# Fitting a nanobody to a DUF7265 domain

A tyrosine near the target's N terminus, ringed by nanobody side chains, was the landmark of this site. The target was a DUF7265 domain-containing protein from Ermolyevavirinae, or possibly one domain of it.

Target sequence: MAYQIFSSDKKGIGEIIELPISPEYAHCFAGVRYFDSNDAQIIPSAGSVNIMAKHLTNNNYDEVVNADLDATEAGAEAEWGGNVTAVKVTPSSLAGTDLATYQLVVVQNLS

Starting nanobody: EVQLVESGGGVVQPGGSLRLSCAASGFTISNYPMEWVRQAPGKGPEWVSSIIGSFVIKLYADSVKGRFTISRDNSKNTLYLQMNSLRPEDTALYYCARGDIDPGYYSPDDFDYSSQGTLVTVSS

Here is the predicted structure of the unmutated complex.
Amino acid sequence: MAYQIFSSDKKGIGEIIELPISPEYAHCFAGVRYFDSNDAQIIPSAGSVNIMAKHLTNNNYDEVVNADLDATEAGAEAEWGGNVTAVKVTPSSLAGTDLATYQLVVVQNLS
Amino acid sequence: EVQLVESGGGVVQPGGSLRLSCAASGFTISNYPMEWVRQAPGKGPEWVSSIIGSFVIKLYADSVKGRFTISRDNSKNTLYLQMNSLRPEDTALYYCARGDIDPGYYSPDDFDYSSQGTLVTVSS
């Protein structure tokens, strides 16, 4: 039994991340890492990200469990179940000293 | 230099508890997937538990769910495994390992550094 981590490229704090997801994973968790201009991991002083999942059976994005992750809260995480083909991360009002980029990290349980 | 040093193993009766520690140096533990792996006599390595990066995602093998708890103390740069309700089949050499999550895929079979291991023996 194993899990797999899949991470996005880093994006600027005003850019949307969209990441393809395999629909066969029954349970996934996700969190967001934030970085300064030197690629050092930091905690922002304000803002959030919204995570939505695109379901296999329709083309609409819907909010995942705990979809609004407070960027100031270390360890905030979202989750979703199976039949998801993509997730979209939309940043909102991210701020921090020298905050430059952010990255989505997805943890997938393999069967 | 990356180093992982574990401690806390020993002999315990069935139903007992132990807490393993893994002190890390040369890197910041909260930036990496950290894992506990065990190897029973005559068997290959078996993934036990992981704690992922800067978030509090904790994963467990089915054989230990509800009995073992992974945690870390970032101020001490130390990983822990609390093992409760121990069974004879939990007898193994336990070691901690560091994974890598920078762009791409990682699984617990792909760790890049590990400790030497501490023996846990559960016997009546």

All structures and binding outcomes here were predicted by a model, and experiments might disagree. Residues are numbered sequentially along each chain, not by an antibody scheme.

That tyrosine, target Y3, met binder E35, W47, S50, L59 and P108. Binder F55 lay across target G31, V32 and R33, while the backbones of binder I101, G104 and Y106 hydrogen-bonded to the target strand carrying I5 and S7. Each round mutated the incumbent, the best design so far, and was judged against it.

## Round 1: I52->W + F55->M

This pair made a poorer predicted binder. I52 had touched target Y3, I5 and V107, and F55 had covered the patch around target G31. The variant could not be placed reliably, so crowding by tryptophan and loss of the phenyl ring were only possible causes.

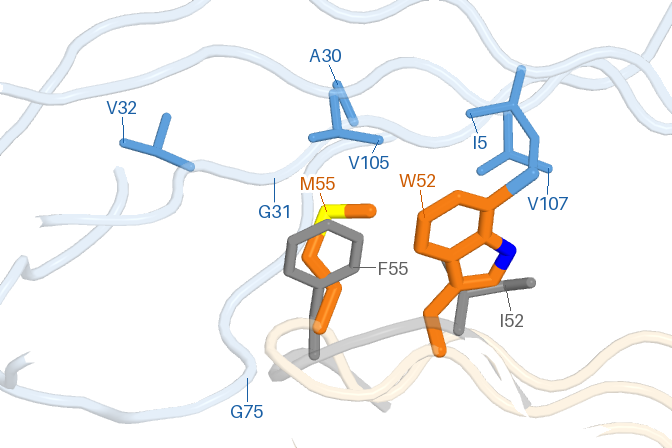
I52->W and F55->M near target I5, G31 and V107, with old side chains gray, new ones orange and target residues blue. Throughout, dashed lines are the polar contacts of just the one model drawn; the discussion ignores those that don't recur across predictions.

## Round 2: E35->Y + L59->I + I101->Q

A far poorer predicted binder resulted, with no dependable pose. E35 had hydrogen-bonded to target Y3, L59 had touched the same ring, and I101 had rested against target I5, R33 and V105. Polar glutamine may have suited that partly hydrophobic surface badly.

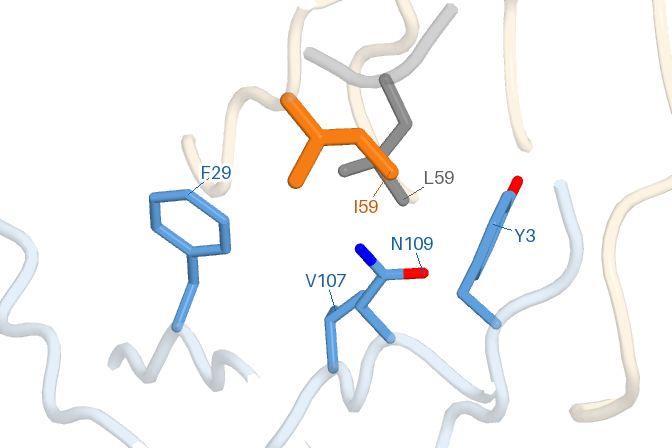
L59->I beside target Y3, F29, V107 and N109.

## Round 3: N31->H + F55->S

The variant was a much poorer predicted binder. N31 had only grazed target R33 and Q41, whereas F55 had reached from target G31 to G75 and V105. Although the new geometry was uncertain, trading a broad ring for small, polar serine seemed the likelier cost.

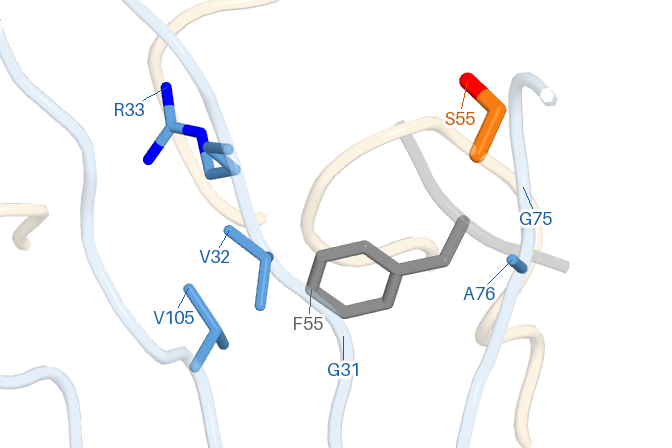
F55->S among target G31, R33, G75 and V105.

## Round 4: S54->P + F55->V + Y105->H

Together these gave a poorer predicted binder, whose contacts were unresolved. S54 had hydrogen-bonded to target Q41 and G75, but proline offered neither a hydroxyl nor a backbone NH. Valine removed the F55 ring, and histidine replaced a tyrosine lying against target Q4 and F6.

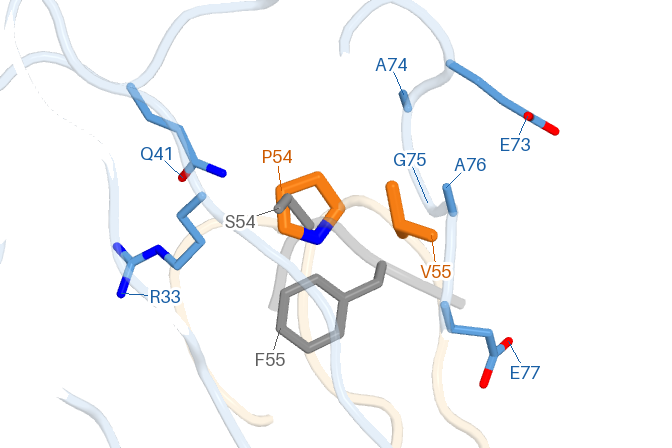
S54->P and F55->V, laid onto the earlier design's pose, near target R33, Q41 and G75.

## Round 5: I101->Y + G104->D + Y105->N

This combination was also a poorer predicted binder. All three positions had lined the target strand from Q4 to S7. Without a trustworthy pose, added bulk, new charge and the loss of the Y105 ring remained competing explanations.

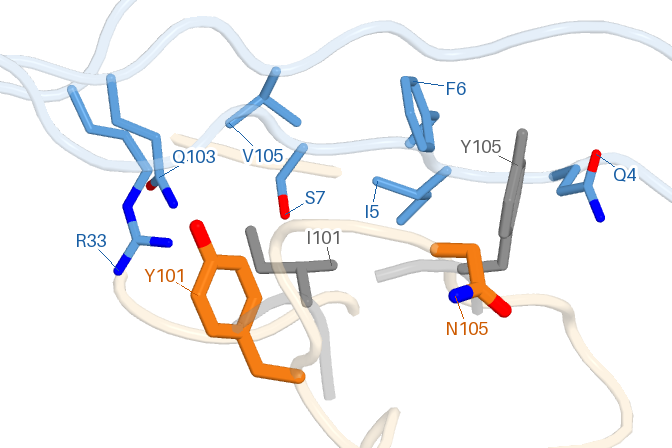
I101->Y and Y105->N, overlaid on the earlier pose, beside target Q4, I5, F6 and R33.

## Round 6: I101->Q + S107->L

These mutations produced a far poorer predicted binder that lacked a clear placement. S107 had scarcely reached target Y3, so suspicion fell again on exchanging I101's hydrophobic contact with target I5 and V105 for an amide.

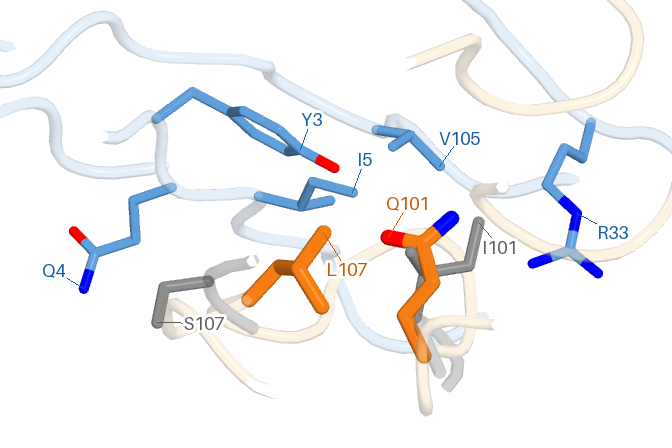
I101->Q and S107->L, set on the earlier pose, near target Y3, I5 and V105.

## Round 7: P108->F

One mutation sufficed to make a far poorer predicted binder. Proline had sat against target Y3, and no reliable arrangement emerged for phenylalanine. Its large, rigid ring may not have fitted this busy corner.

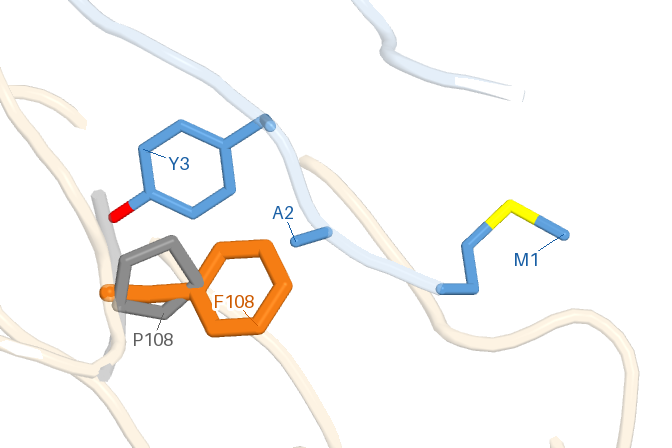
P108->F, superimposed on the earlier pose, beside target M1, A2 and Y3.

## Round 8: S50->P + G104->E

The outcome was a much poorer predicted binder with uncertain contacts. S50 had hydrogen-bonded to target Y3, and G104 to target S7. Proline removed the serine hydroxyl and might have distorted the binder's strand, while glutamate added charge where the backbones had met.

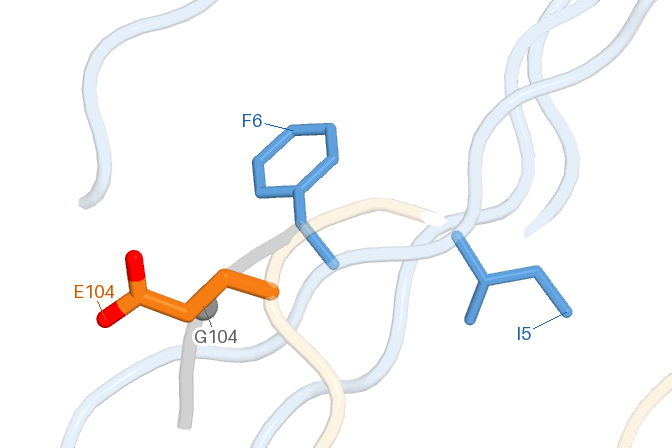
G104->E near target I5 and F6.

## Round 9: N31->Q + G104->V

A poorer predicted binder left the starting design as incumbent. N31 had been peripheral, so branched valine may have disturbed the backbone pairing of position 104 with target S7, though the pose was too doubtful to tell.

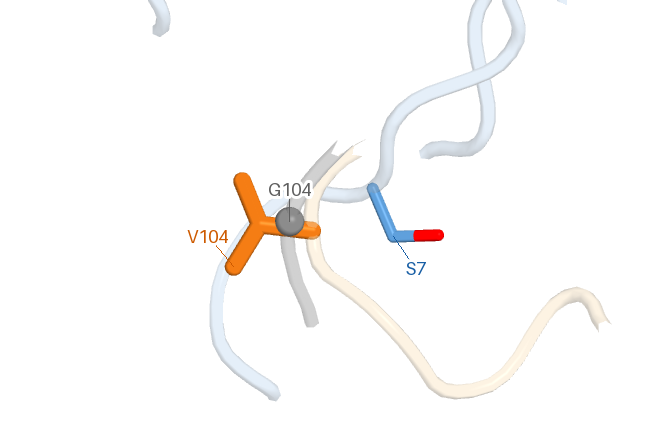
G104->V beside target S7.

## Round 10: V56->R + G104->P + S107->E

This trio made a far better predicted binder and became the incumbent. V56 had touched target G75; arginine instead hydrogen-bonded to the backbone of target A74. P104 kept a backbone bond to target S7, and E107, like serine, only brushed target Y3.

Elsewhere, binder L59, Y60 and P103 gained contacts with target N109, S111 and S8, respectively, while binder D102 lost its salt bridge to target R33. Proline may have steadied the loop as aspartate, glutamate and valine could not, but no mutation could be credited alone.

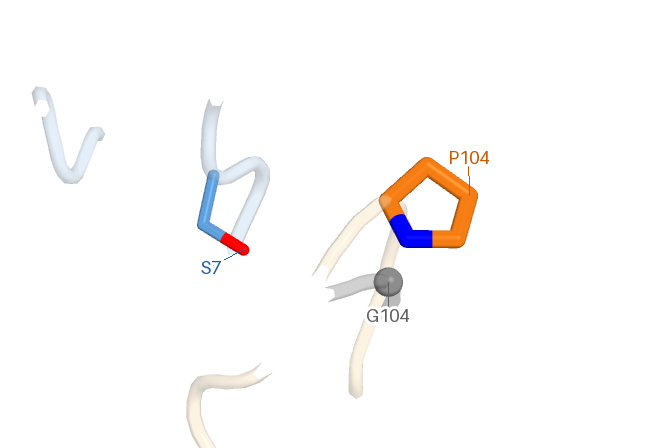
G104->P beside target S7.

## Round 11: S54->A + Y106->L

Against the new incumbent, this was a poorer predicted binder. Alanine gave up serine's contacts with target R33 and Q41, though its backbone bonded to target G75. Leucine preserved tyrosine's hold on target I5 but no longer reached Y3. New salt bridges to target E73 and R33 evidently did not compensate.

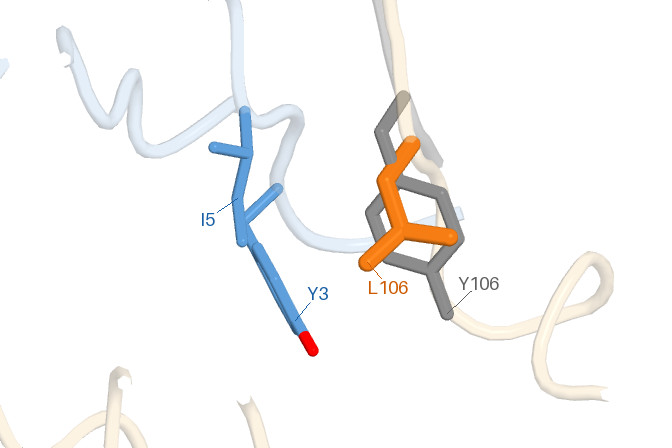
Y106->L next to target Y3 and I5.

## Round 12: F55->L

Leucine alone yielded a far poorer predicted binder. It retained contact with target G31 and V105 but lost V32, R33 and G75. Hydrophobicity was apparently insufficient: glycines leave the backbone exposed, and a flat ring probably covered that surface better than a branched chain.

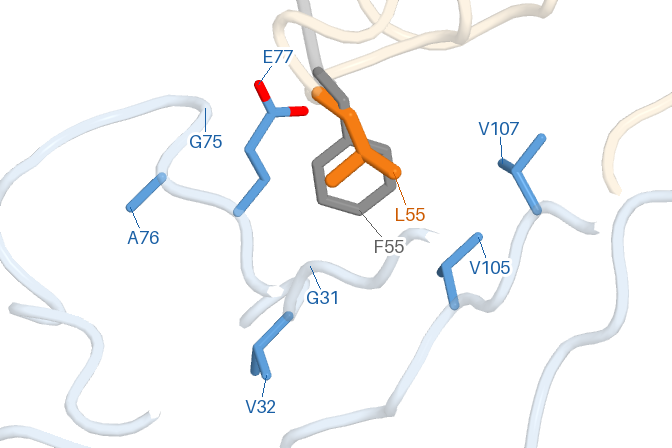
F55->L among target G31, V32, G75 and V105.

## Round 13: N31->D + P103->T

The pair gave a better predicted binder, and both mutations were carried forward. Aspartate turned a marginal contact with target Q41 into a hydrogen bond, and its charge may have suited nearby target R33. Threonine lost proline's contact with target S8 and only skimmed S7. Binder R56 gained a salt bridge to target E73, although poorer variants had formed it too.

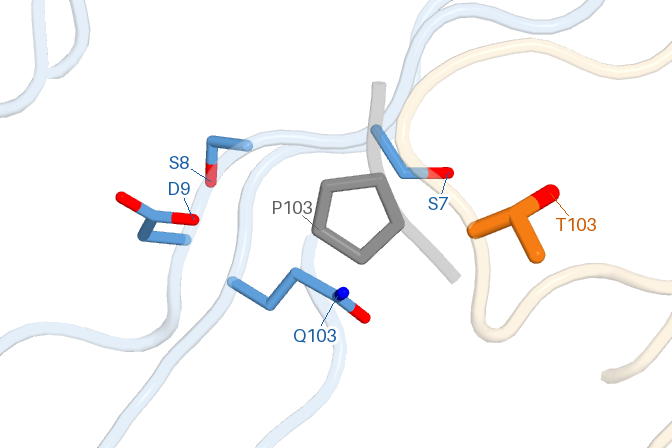
P103->T near target S7, S8, D9 and Q103.

## Round 14: P33->I

With this single change, a better predicted binder took over as incumbent. Both side chains touched target I5, so the direct contact did not explain the gain. A subtle repositioning might have: binder F55 added contacts with target G75 and E77, and the binder's D31 backbone bonded to target R33, while some packing around target Y3 was lost.

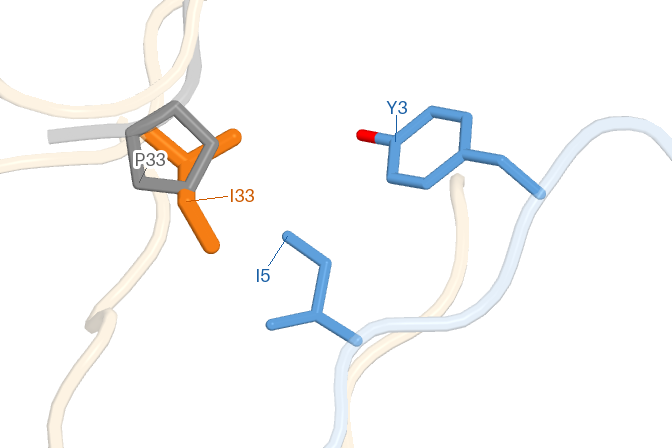
P33->I beside target Y3 and I5.

## Round 15: I101->P + P108->S

This variant proved a far poorer predicted binder. Proline, lacking a backbone NH, lost I101's hydrogen bond to target S7, along with close contact to target R33 and V105. S108 still touched target Y3 and added bonds to the backbone there and at A2, which pointed to position 101 as the likelier cause.

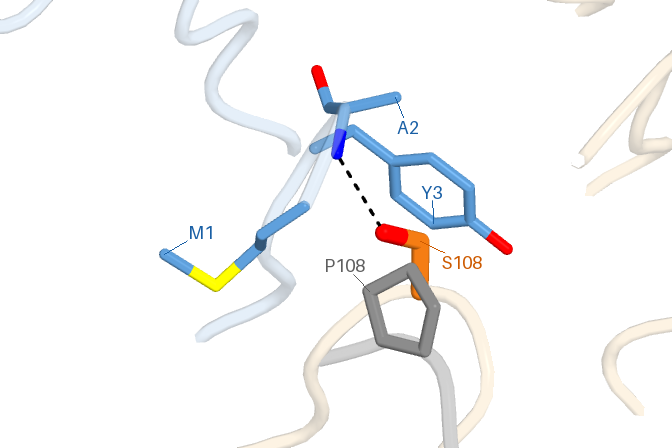
P108->S near target M1, A2 and Y3.

## Round 16: E107->T + P108->E

The result was a comparable predicted binder, and the incumbent stayed. Threonine maintained the contact with target M1. E108 kept proline's contact with target Y3 and added hydrogen bonds to the target backbone at A2 and Y3. Lost rigidity or the cost of shedding water may have offset them.

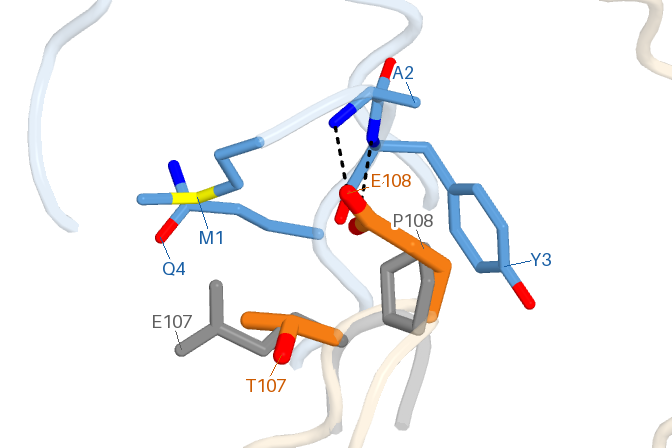
E107->T and P108->E alongside target M1, A2, Y3 and Q4.

## Round 17: D31->N + I52->L + L59->I

These three mutations made a much poorer predicted binder, conservative though they were. Asparagine lost aspartate's hydrogen bonds to target R33 and Q41. L52 still met target I5 and V107, while I59 kept target Y3 but lost N109. Binder F55 also lost target G75 and E77, suggesting that small changes spread across the interface.

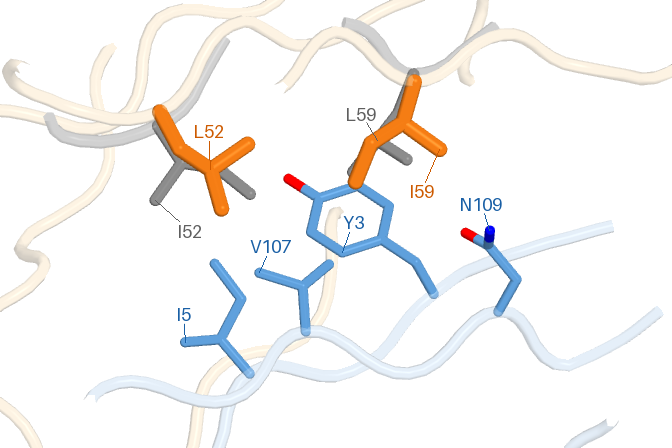
I52->L and L59->I near target Y3, I5, V107 and N109.

## Round 18: F55->I + Y106->H

A far poorer predicted binder came of this pair. Isoleucine reached target G31, V32 and V105 but, unlike phenylalanine, missed R33, G75 and E77. Histidine stayed against target Y3 and I5 without tyrosine's backbone bond to I5. Either loss could have mattered, and the first echoed F55->L.

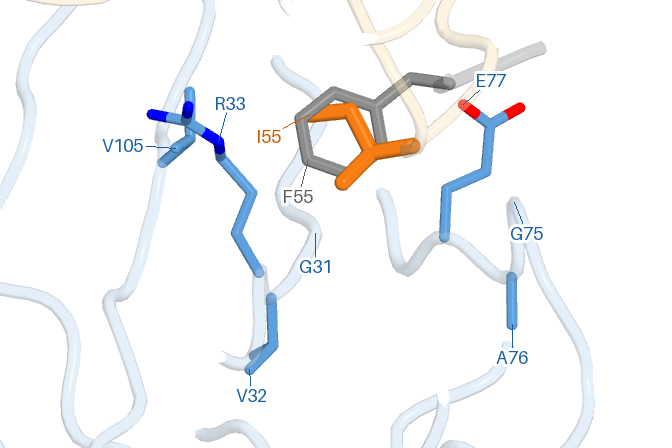
F55->I among target G31, R33, G75, E77 and V105.

## The resulting design

The best design came from round 14 and was a far better predicted binder than the start. It carried N31->D + P33->I + V56->R + P103->T + G104->P + S107->E.

Final nanobody: EVQLVESGGGVVQPGGSLRLSCAASGFTISDYIMEWVRQAPGKGPEWVSSIIGSFRIKLYADSVKGRFTISRDNSKNTLYLQMNSLRPEDTALYYCARGDIDTPYYEPDDFDYSSQGTLVTVSS

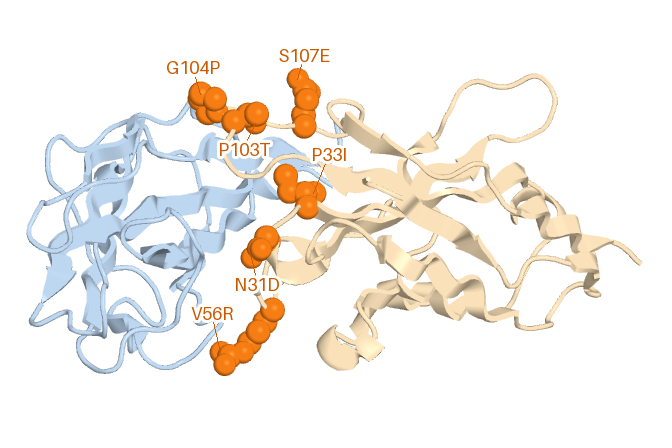
The final complex, with the target pale blue, the binder pale orange and side chains differing from the start as orange spheres.

## What the predictions favored

The clearest preference was for phenylalanine at binder position 55, spread over target G31, R33, G75 and V105. Around it, the predictions favored aliphatic side chains: I33 and I52 against target I5, L59 against target Y3, and I101 against target V105. Binder E35, S50 and Y106 helped enclose target Y3, while the backbones of I101, P104 and Y106 held the target strand at I5 and S7.

At the rim, the better predicted binders offered polar partners, D31 for target Q41 and R56 for target E73 and A74, although neither was tested alone. The changes to avoid were replacing F55 or placing a bulky aromatic at 108 and, on the weaker evidence of combined mutations, replacing I101 or Y106. Extra hydrogen bonds and salt bridges did not rescue predicted binding once that central packing was lost.